The target is the large ribosomal subunit protein bL17, from bacteria. Both the structures and the outcomes described here are computed rather than measured, so read every effect on binding as a model's prediction.

Target sequence: MRHKHGYRKLNRTSSHRKALLKNLAIAIINEERIETTLPKAKTLRSYVEKLVTKARVGDFNAHRAIFQYLQDKEATKKLLNEIAPKFVGVNGGYTRVIKTRLRRGDASQMAFIEFVK

Starting binder sequence, the first current lead: SARALIEYYFQLASESDEEARRILREYAGEVERLVEMMRDWDDEALERLFRLIWAYVLEHDDGGSPEEMLAALERRIREVRAENAARRAAQ

The two are predicted to dock like this:
Amino acid sequence: MRHKHGYRKLNRTSSHRKALLKNLAIAIINEERIETTLPKAKTLRSYVEKLVTKARVGDFNAHRAIFQYLQDKEATKKLLNEIAPKFVGVNGGYTRVIKTRLRRGDASQMAFIEFVK
Amino acid sequence: SARALIEYYFQLASESDEEARRILREYAGEVERLVEMMRDWDDEALERLFRLIWAYVLEHDDGGSPEEMLAALERRIREVRAENAARRAAQ
């Protein structure tokens, strides 16, 4: 760890990327709208909409699967009790991605991702 | 399954996954007894128990001691068992 190259490989960024995606999903569940880069917002949209689809089912198996994904008790409660019930009868389209600005420094395209309800 | 539901309850009621696993190991005998009380339950009975557990977890932030968590769980199991008996009697 200390200046050692313990990780010459990529096995790797998959674990780190899953953790980042999970944290972003928790953030949008808690805040219902967040700003991030456009590529991250698009990836997050796909992930979050799968979670909402499962949360609409609402049985024990769905509940457990969502908790296994998020590993966050409060975010799981909010998704299942507050967010998903608003989408009963709706098949997809639970979020929208709205381009906003270019970030200073690197000119990355930023976007909001938010629940449509 | 009955065991998966009990394991999930402790995951929700405990402060961490580590604590939930510790409780499941340290109280394994009591957990096995509770699983036996639900032998032969169908999916509807398990779902009714799940709803009682979920309501309890939403109202109780920390679940208390392991003994309190077990007592709360057993109370809900007995409620569903009583409902099952009442439905059979009313057939």

## Design 1: helix 1 and helix 3 together

The swaps are Leu12 to Trp, Glu47 to Met, Phe50 to Val and Trp54 to Tyr. Predicted binding is strongly reduced, and the starting binder remains the current lead.

In the lead, the binder's Leu12 sits against the target's Phe67, and its backbone hydrogen-bonds to Lys73. Glu47 lies against Asp59, with its side chain hydrogen-bonded to the backbone of Phe60. Phe50 covers Phe60 and His63, while Trp54 covers His63 and Lys77 and hydrogen-bonds to Asn81. With all four changed, the model cannot place the binder reliably. A likely reason is poorer fit, since every one of these side chains changes size or shape, but no single swap can be blamed.

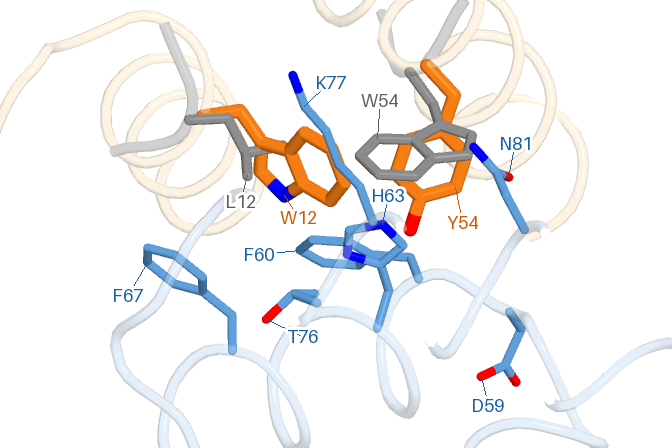
Leu12 to Trp and Trp54 to Tyr, with the old side chains in gray, the new ones in orange and target residues including His63, Phe67 and Lys77 in blue, the variant being laid onto the earlier design's pose. Dashes in these pictures mark polar contacts in a single prediction; the text follows the consensus of the predictions, so the two can differ.

## Design 2: Tyr8 and Glu47

Here the swaps are Tyr8 to Glu and Glu47 to Lys. The design scores far below the current lead, which does not change.

Tyr8, in the middle of helix 1, touches the target's Phe60, His63, Arg64 and Phe67, and its side chain hydrogen-bonds to the backbone of His63. Glu47 makes the Asp59 and Phe60 contacts already described. Neither set of contacts can be traced in the new design, because the binder has no dependable position. Glu8 probably suits the two phenylalanines poorly, being charged where Tyr offers an aromatic ring. Lys47 reverses a charge at the same time, so the two effects can't be separated.

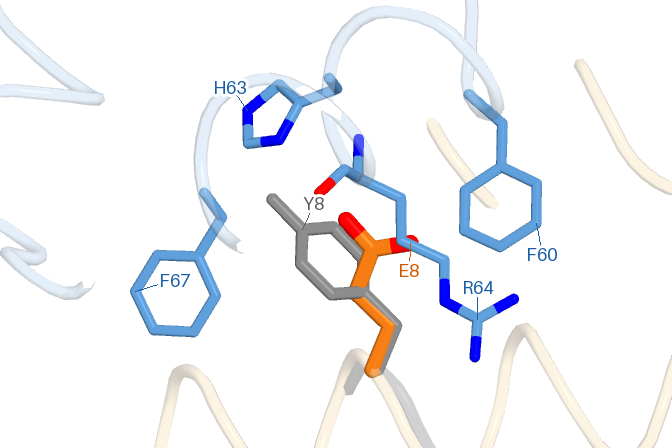
Tyr8 to Glu beside the target's Phe60, His63, Arg64 and Phe67, with the variant laid onto the earlier design's pose.

## Design 3: Leu12 and Glu47

Leu12 to Met is paired with Glu47 to Arg. This design ranks much lower than the current lead, so neither swap is kept.

Leu12 starts out against the target's Phe67, with its backbone bonded to Lys73; Glu47 starts out at Asp59 and Phe60. The prediction gives no trustworthy arrangement for either replacement. Met is a mild change from Leu, since both are hydrophobic and similar in size. Arg for Glu reverses the charge, which makes it the likelier source of trouble, though this pair alone cannot show that.

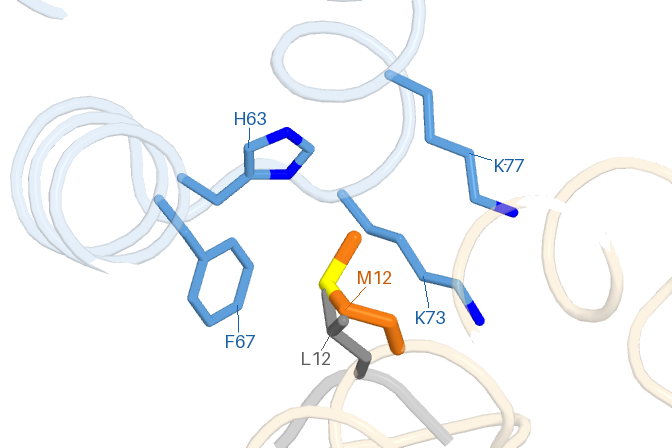
Leu12 to Met, with the target's His63, Phe67, Lys73 and Lys77.

## Design 4: Ala4 and Phe50

The swaps are Ala4 to Ser and Phe50 to Tyr. The modelled interaction gets much weaker, and the starting binder is still the current lead.

Ala4, near the start of helix 1, rests on the target's Phe60. Phe50, on helix 3, reaches the same Phe60 and also His63. Both swaps add a hydroxyl group to a side chain that touches Phe60, and after them the binder's placement is no longer reliable. The added polarity may be unwelcome beside that ring, but the pair leaves open which position matters more.

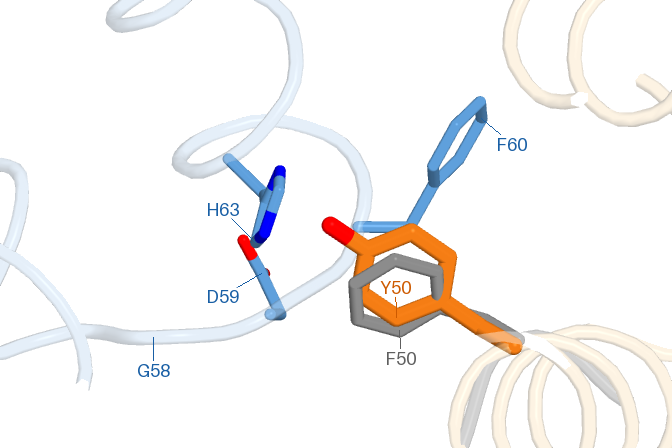
Phe50 to Tyr near the target's Gly58, Asp59, Phe60 and His63, with the variant laid onto the earlier design's pose.

## Design 5: Ala4 and Leu12

Ala4 to Glu is combined with Leu12 to Met. Predicted binding is improved, and both swaps are carried forward in a new current lead.

Glu4 keeps the contact with the target's Phe60 and adds a salt bridge to Arg64. Met12 still touches Phe67 and now lies along Lys73 and Lys77 as well, although the backbone hydrogen bond from position 12 to Lys73 is gone. Two other bonds disappear: Tyr8 to the backbone of His63, and Trp54 to Asn81. The gain plausibly owes something to opposite charges meeting at Glu4 and Arg64, but the swaps arrive together and share the credit. Met12 also appeared in design 3, so its presence alone does not spoil the interface here.

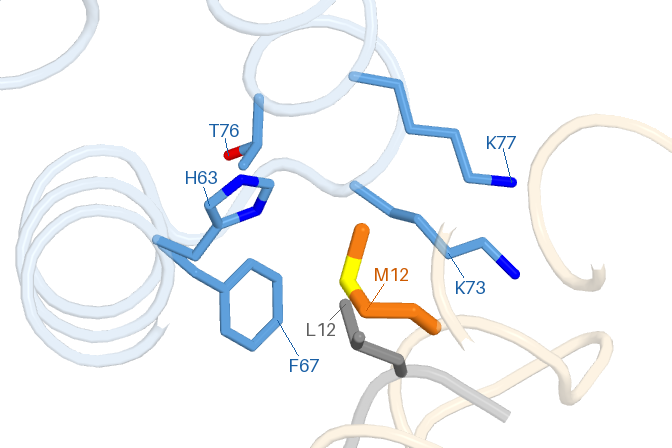
Leu12 to Met, with the target's His63, Phe67, Lys73, Thr76 and Lys77.

## Design 6: a loop residue and three on helix 3

Four swaps come together: Glu15 to Trp, Glu47 to Leu, Trp54 to Gln and Leu58 to His. The result ranks far lower, and the current lead is kept.

Glu15, in the loop after helix 1, only grazes the target's Lys73. The others do more: Glu47 holds Asp59 and the backbone of Phe60, Trp54 covers His63 and Lys77, and Leu58 touches Asn81. None of these contacts can be confirmed afterwards. Gln54 lacks the broad aromatic surface of Trp, which may contribute, but four simultaneous changes hide the individual effects.

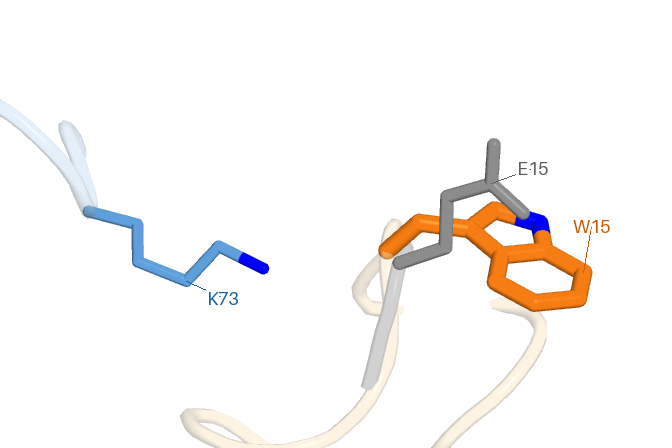
Glu15 to Trp beside the target's Lys73, with the variant laid onto the earlier design's pose.

## Design 7: Glu47 and Arg51

The swaps are Glu47 to Lys and Arg51 to Gln. Predicted binding drops sharply, and the current lead stands.

In the lead, both side chains bond to the target's backbone, Glu47 at Phe60 and Arg51 at Gly58. Both replacements lose lasting contact with the target, and Tyr8 also comes away from Phe67. One might expect Lys47 to be drawn to the target's Asp59 by opposite charge, yet the model shows no such contact. The likely cost is the loss of the two hydrogen bonds, without a way to divide it between them.

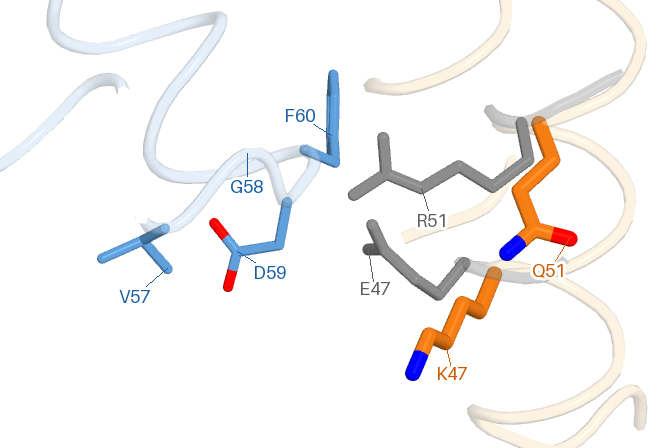
Glu47 to Lys and Arg51 to Gln, with the target's Val57, Gly58, Asp59 and Phe60.

## Design 8: Leu5 and Tyr8

Leu5 to Ala joins Tyr8 to Leu. This design scores far below the current lead, and neither swap survives.

Leu5 rests on the target's Phe60. Tyr8 spans Phe60, His63, Arg64 and Phe67, and hydrogen-bonds to His63. After the swaps, the binder's position is too uncertain to assign contacts. Both new side chains are smaller, and Leu8 is not aromatic, so helix 1 probably covers the target's rings less well. The pair does not show which loss counts for more.

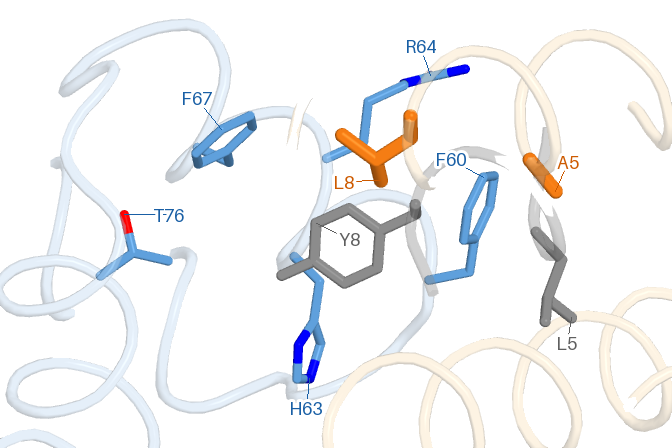
Tyr8 to Leu and Leu5 to Ala, near target residues including Phe60, His63, Arg64 and Phe67.

## Design 9: Glu4 and Leu5

The swaps are Glu4 to Tyr and Leu5 to Ala. The modelled interaction gets far weaker, leaving the current lead in place.

Glu4 touches the target's Phe60 and forms the salt bridge to Arg64, while its neighbor Leu5 also rests on Phe60. The prediction offers no firm placement for Tyr4 or Ala5. Tyr has no negative charge to pair with Arg64, and Ala is a smaller greasy surface than Leu. Either change could plausibly hurt, and here they cannot be told apart.

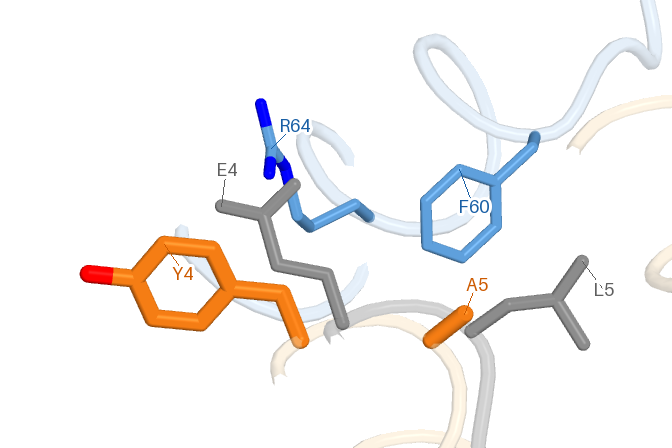
Glu4 to Tyr and Leu5 to Ala, beside the target's Phe60 and Arg64.

## Design 10: Ser1, Glu4, Met12 and Glu47

This design carries Ser1 to Tyr, Glu4 to Asp, Met12 to Asn and Glu47 to Val. It ranks far below the current lead, which is retained.

Ser1 merely brushes the target's Phe60. Glu4 pairs with Arg64, Met12 lies along Phe67, Lys73 and Lys77, and Glu47 bonds to the backbone of Phe60. No reliable interface remains to compare. Asp4 keeps the negative charge on a shorter side chain, whereas Asn12 replaces a long hydrophobic group with a short polar one. That second change looks more disruptive, but the evidence does not isolate it.

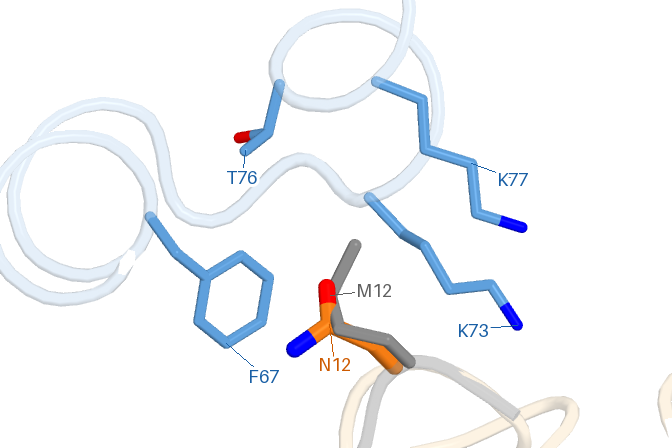
Met12 to Asn, with the target's Phe67, Lys73, Thr76 and Lys77, the variant laid onto the earlier design's pose.

## Design 11: Leu5 and Phe50

Leu5 to Met is tried with Phe50 to Leu. Predicted binding is greatly reduced, so the current lead continues unchanged.

These two residues approach the target's Phe60 from different helices, Leu5 from helix 1 and Phe50 from helix 3, where it also touches His63. The model finds no dependable pose with both altered. Each swap stays hydrophobic, so greasiness alone does not seem to be enough. Losing the aromatic ring at position 50 is a reasonable suspect, with the share due to Met5 unknown.

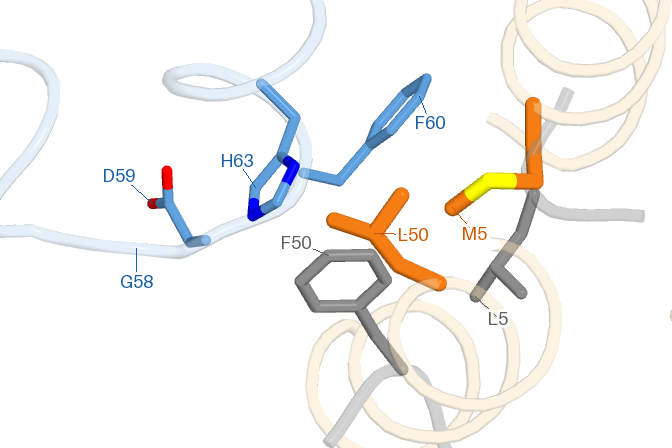
Phe50 to Leu and Leu5 to Met, with the target's Gly58, Asp59, Phe60 and His63.

## Design 12: Glu4 and Glu15

The swaps are Glu4 to Gln and Glu15 to Phe. The design scores below the current lead, by a plain margin rather than a large one, and is not adopted.

Gln4 still touches the target's Phe60 and Arg64, but the salt bridge to Arg64 is gone. Phe15 grazes Lys73 just as Glu15 did. Elsewhere, Trp54 gains a hydrogen bond to Asn81, which does not make up the difference. Gln is close to Glu in size but uncharged, so the lost charge pairing is the most natural explanation, though Phe15 may add to it.

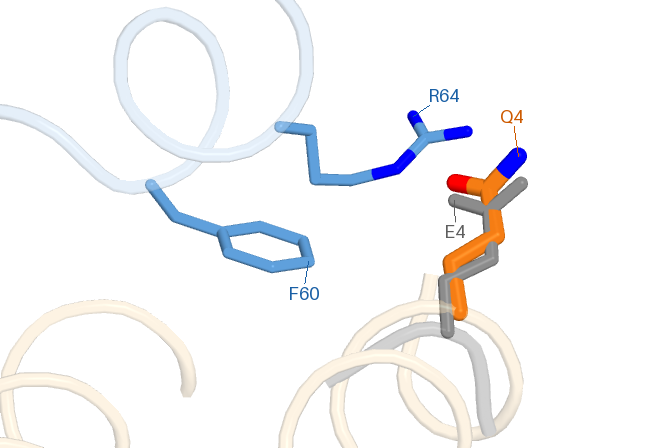
Glu4 to Gln beside the target's Phe60 and Arg64.

## Design 13: Met12 and Val57

Here Met12 becomes Gln (Met12 to Gln) and Val57 becomes Thr (Val57 to Thr). The outcome falls far short of the current lead, and both swaps are dropped.

Met12 runs along the target's Phe67, Lys73 and Lys77. Val57, on helix 3, has only marginal contact with Lys77. Neither can be located with confidence afterwards. Gln is about as long as Met but polar, which may suit Phe67 less well. Because Val57 contributes so little contact, position 12 is the stronger suspect, but not a proven one.

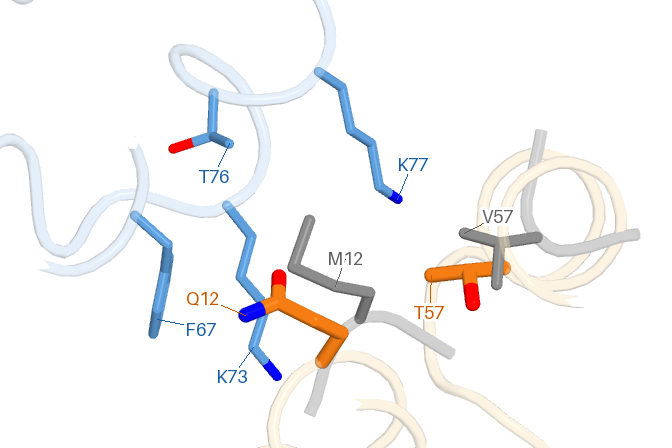
Met12 to Gln and Val57 to Thr, with the target's Phe67, Lys73, Thr76 and Lys77.

## Design 14: Leu5, Gln11, Glu47 and Arg51

The swaps are Leu5 to Phe, Gln11 to Phe, Glu47 to Pro and Arg51 to Asn. The modelled interaction is very much weaker, and the current lead holds.

Leu5 rests on the target's Phe60 and Gln11 on Phe67. Glu47 and Arg51 bond through their side chains to the backbones of Phe60 and Gly58. All four contacts become impossible to confirm. Pro tends to disrupt helices, so placing it in helix 3 could disturb more than one contact, but the other three swaps may matter too.

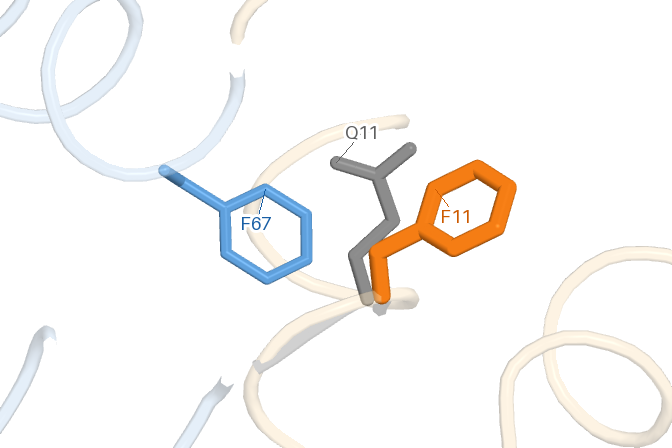
Gln11 to Phe beside the target's Phe67, with the variant laid onto the earlier design's pose.

## Design 15: Glu4 and Trp54

Glu4 to Tyr appears with Trp54 to Leu. This combination ranks far lower than the current lead, and neither swap is kept.

Glu4 supplies the salt bridge to the target's Arg64 and a contact with Phe60. Trp54, at the other side of the interface, covers His63 and Lys77. The prediction no longer fixes the binder in place. Tyr4 gives up the charge, and Leu54 gives up a large aromatic surface; both losses are plausible causes, and the design cannot weigh one against the other.

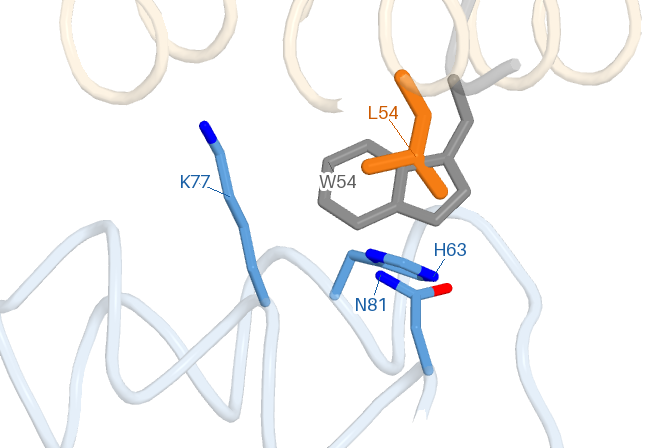
Trp54 to Leu, with the target's His63, Lys77 and Asn81.

## Design 16: Leu5 and Val57

The swaps are Leu5 to Trp and Val57 to Trp. Predicted binding is severely reduced, and the current lead is unchanged.

Leu5 lies against the target's Phe60, while Val57 just grazes Lys77. With a Trp at each position, no convincing arrangement emerges. Trp is much bulkier than either original residue, so crowding is a fair inference. The contacts do not reveal whether it would arise at one position or both.

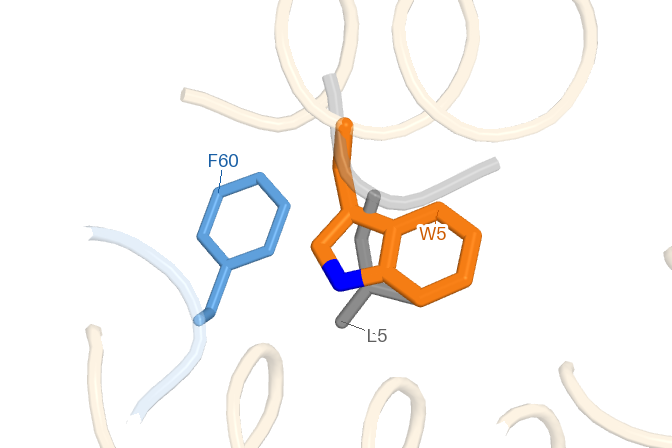
Leu5 to Trp beside the target's Phe60.

## Design 17: Tyr8 and Asp17

Tyr8 to Phe is combined with Asp17 to Val. The design ranks higher than the current lead and replaces it, carrying both swaps forward.

Phe8 keeps Tyr8's contacts with the target's Phe60, His63, Arg64 and Phe67 but loses the hydrogen bond to His63. Val17, on helix 2, now sits against Phe67, which Asp17 only grazed. Trp54 picks up a hydrogen bond to His63, and Leu58 reaches Lys77. A hydrophobic Val probably suits Phe67 better than a charged Asp, but the improvement belongs to the pair.

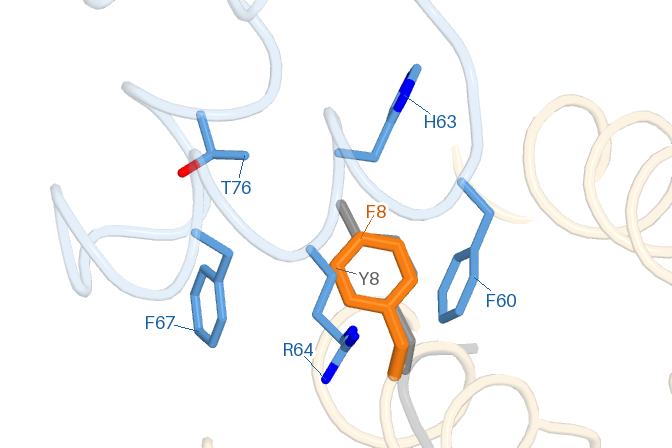
Tyr8 to Phe, near target residues including Phe60, His63, Arg64 and Phe67.

## Design 18: the loop and two distant positions

Four swaps are made: Ser14 to Gly, Glu15 to Pro, Glu32 to Asp and Arg81 to Ala. Predicted binding is improved, and all four enter the new current lead.

The direct contacts hardly change at these positions. Gly14 keeps the backbone hydrogen bond to the target's Lys73, Pro15 grazes Lys73 as Glu15 did, and positions 32 and 81 have no lasting contact before or after. Elsewhere, Trp54 gains contact with Leu80 while Phe8 loses Phe67. These shifts do not clearly explain the gain. Gly and Pro may alter the loop's flexibility, but that remains a guess.

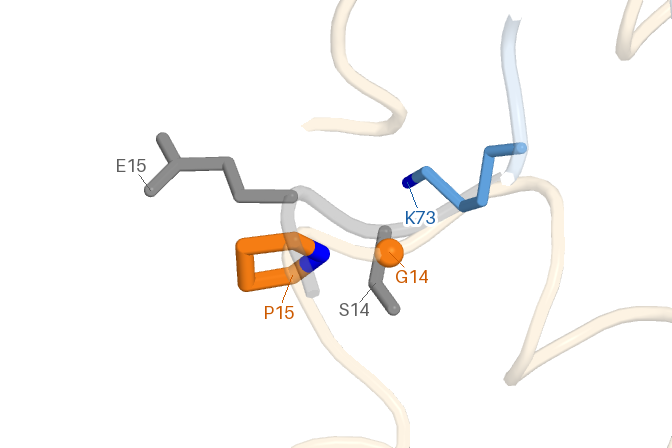
Ser14 to Gly and Glu15 to Pro beside the target's Lys73.

## Design 19: Gln11 and Phe50

The swaps are Gln11 to Asn and Phe50 to Leu. The design scores far below the current lead, and neither swap is taken up.

Gln11 rests on the target's Phe67, and Phe50 touches Asp59, Phe60 and His63. Neither replacement has a placement that can be trusted. Asn is shorter than Gln, and Leu lacks Phe's aromatic ring, so both may leave the target less well covered. Leu50 also accompanied a large loss in design 11, which adds suspicion without isolating it.

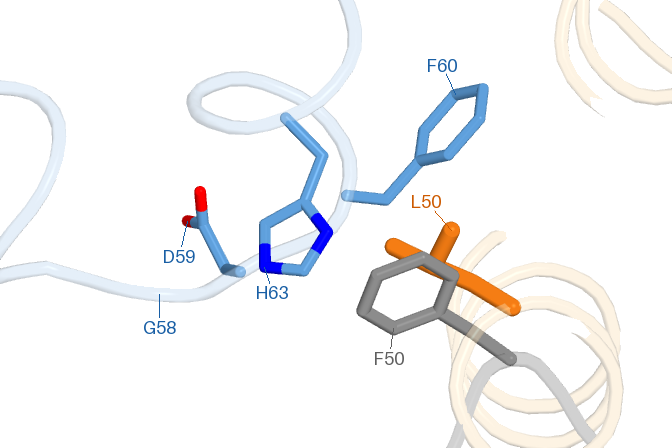
Phe50 to Leu, with the target's Gly58, Asp59, Phe60 and His63.

## The best design, and what this target wants

The best design overall is the lead set by design 18. It differs from the starting binder by Ala4 to Glu, Tyr8 to Phe, Leu12 to Met, Ser14 to Gly, Glu15 to Pro, Asp17 to Val, Glu32 to Asp and Arg81 to Ala, and it is predicted to bind far better.

Final binder sequence: SARELIEFYFQMAGPSVEEARRILREYAGEVDRLVEMMRDWDDEALERLFRLIWAYVLEHDDGGSPEEMLAALERRIREVAAENAARRAAQ

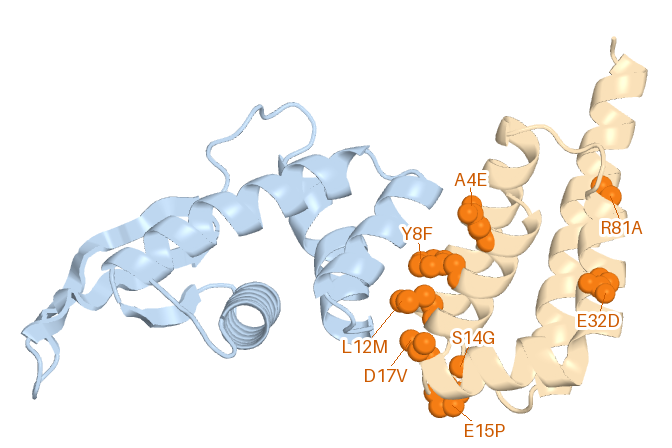
The whole final complex, with the target in pale blue, the binder in pale orange and the side chains that differ from the start shown as orange spheres.

The predictions favor a binder that covers the target's Phe60, His63 and Phe67 with well-fitted hydrophobic and aromatic side chains, then adds a few polar contacts around them. On helix 1, Leu5 suits Phe60, and every replacement tried there, smaller or larger, accompanies a large loss. Position 8 favors an aromatic residue: Tyr and Phe both serve, while Glu and Leu appear only in failed pairs. Position 12 favors a long hydrophobic side chain such as Met, and polar Asn and Gln look risky. Gln11 is best left alone on present evidence.

Charge matters at the edges. Glu4 is favored opposite the target's Arg64, and losing its charge to Gln comes with a weaker prediction. Glu47 and Arg51, which bond to the target's backbone at Phe60 and Gly58, are best kept, since every design that changes them does far worse.

On helix 3, Phe50 and Trp54 favor their original aromatic rings, and even Tyr does not stand in for either. Leu58 supports them near Lys77 and Asn81. Val17 adds a hydrophobic contact with Phe67, and Gly14 can hold Lys73 through its backbone alone.

The things to avoid are charge or added polarity against the target's phenylalanines, oversized side chains where the fit is close, and changes to the Glu47 and Arg51 pair. Most of these swaps were tested in company, so they are well-supported suspicions rather than isolated effects.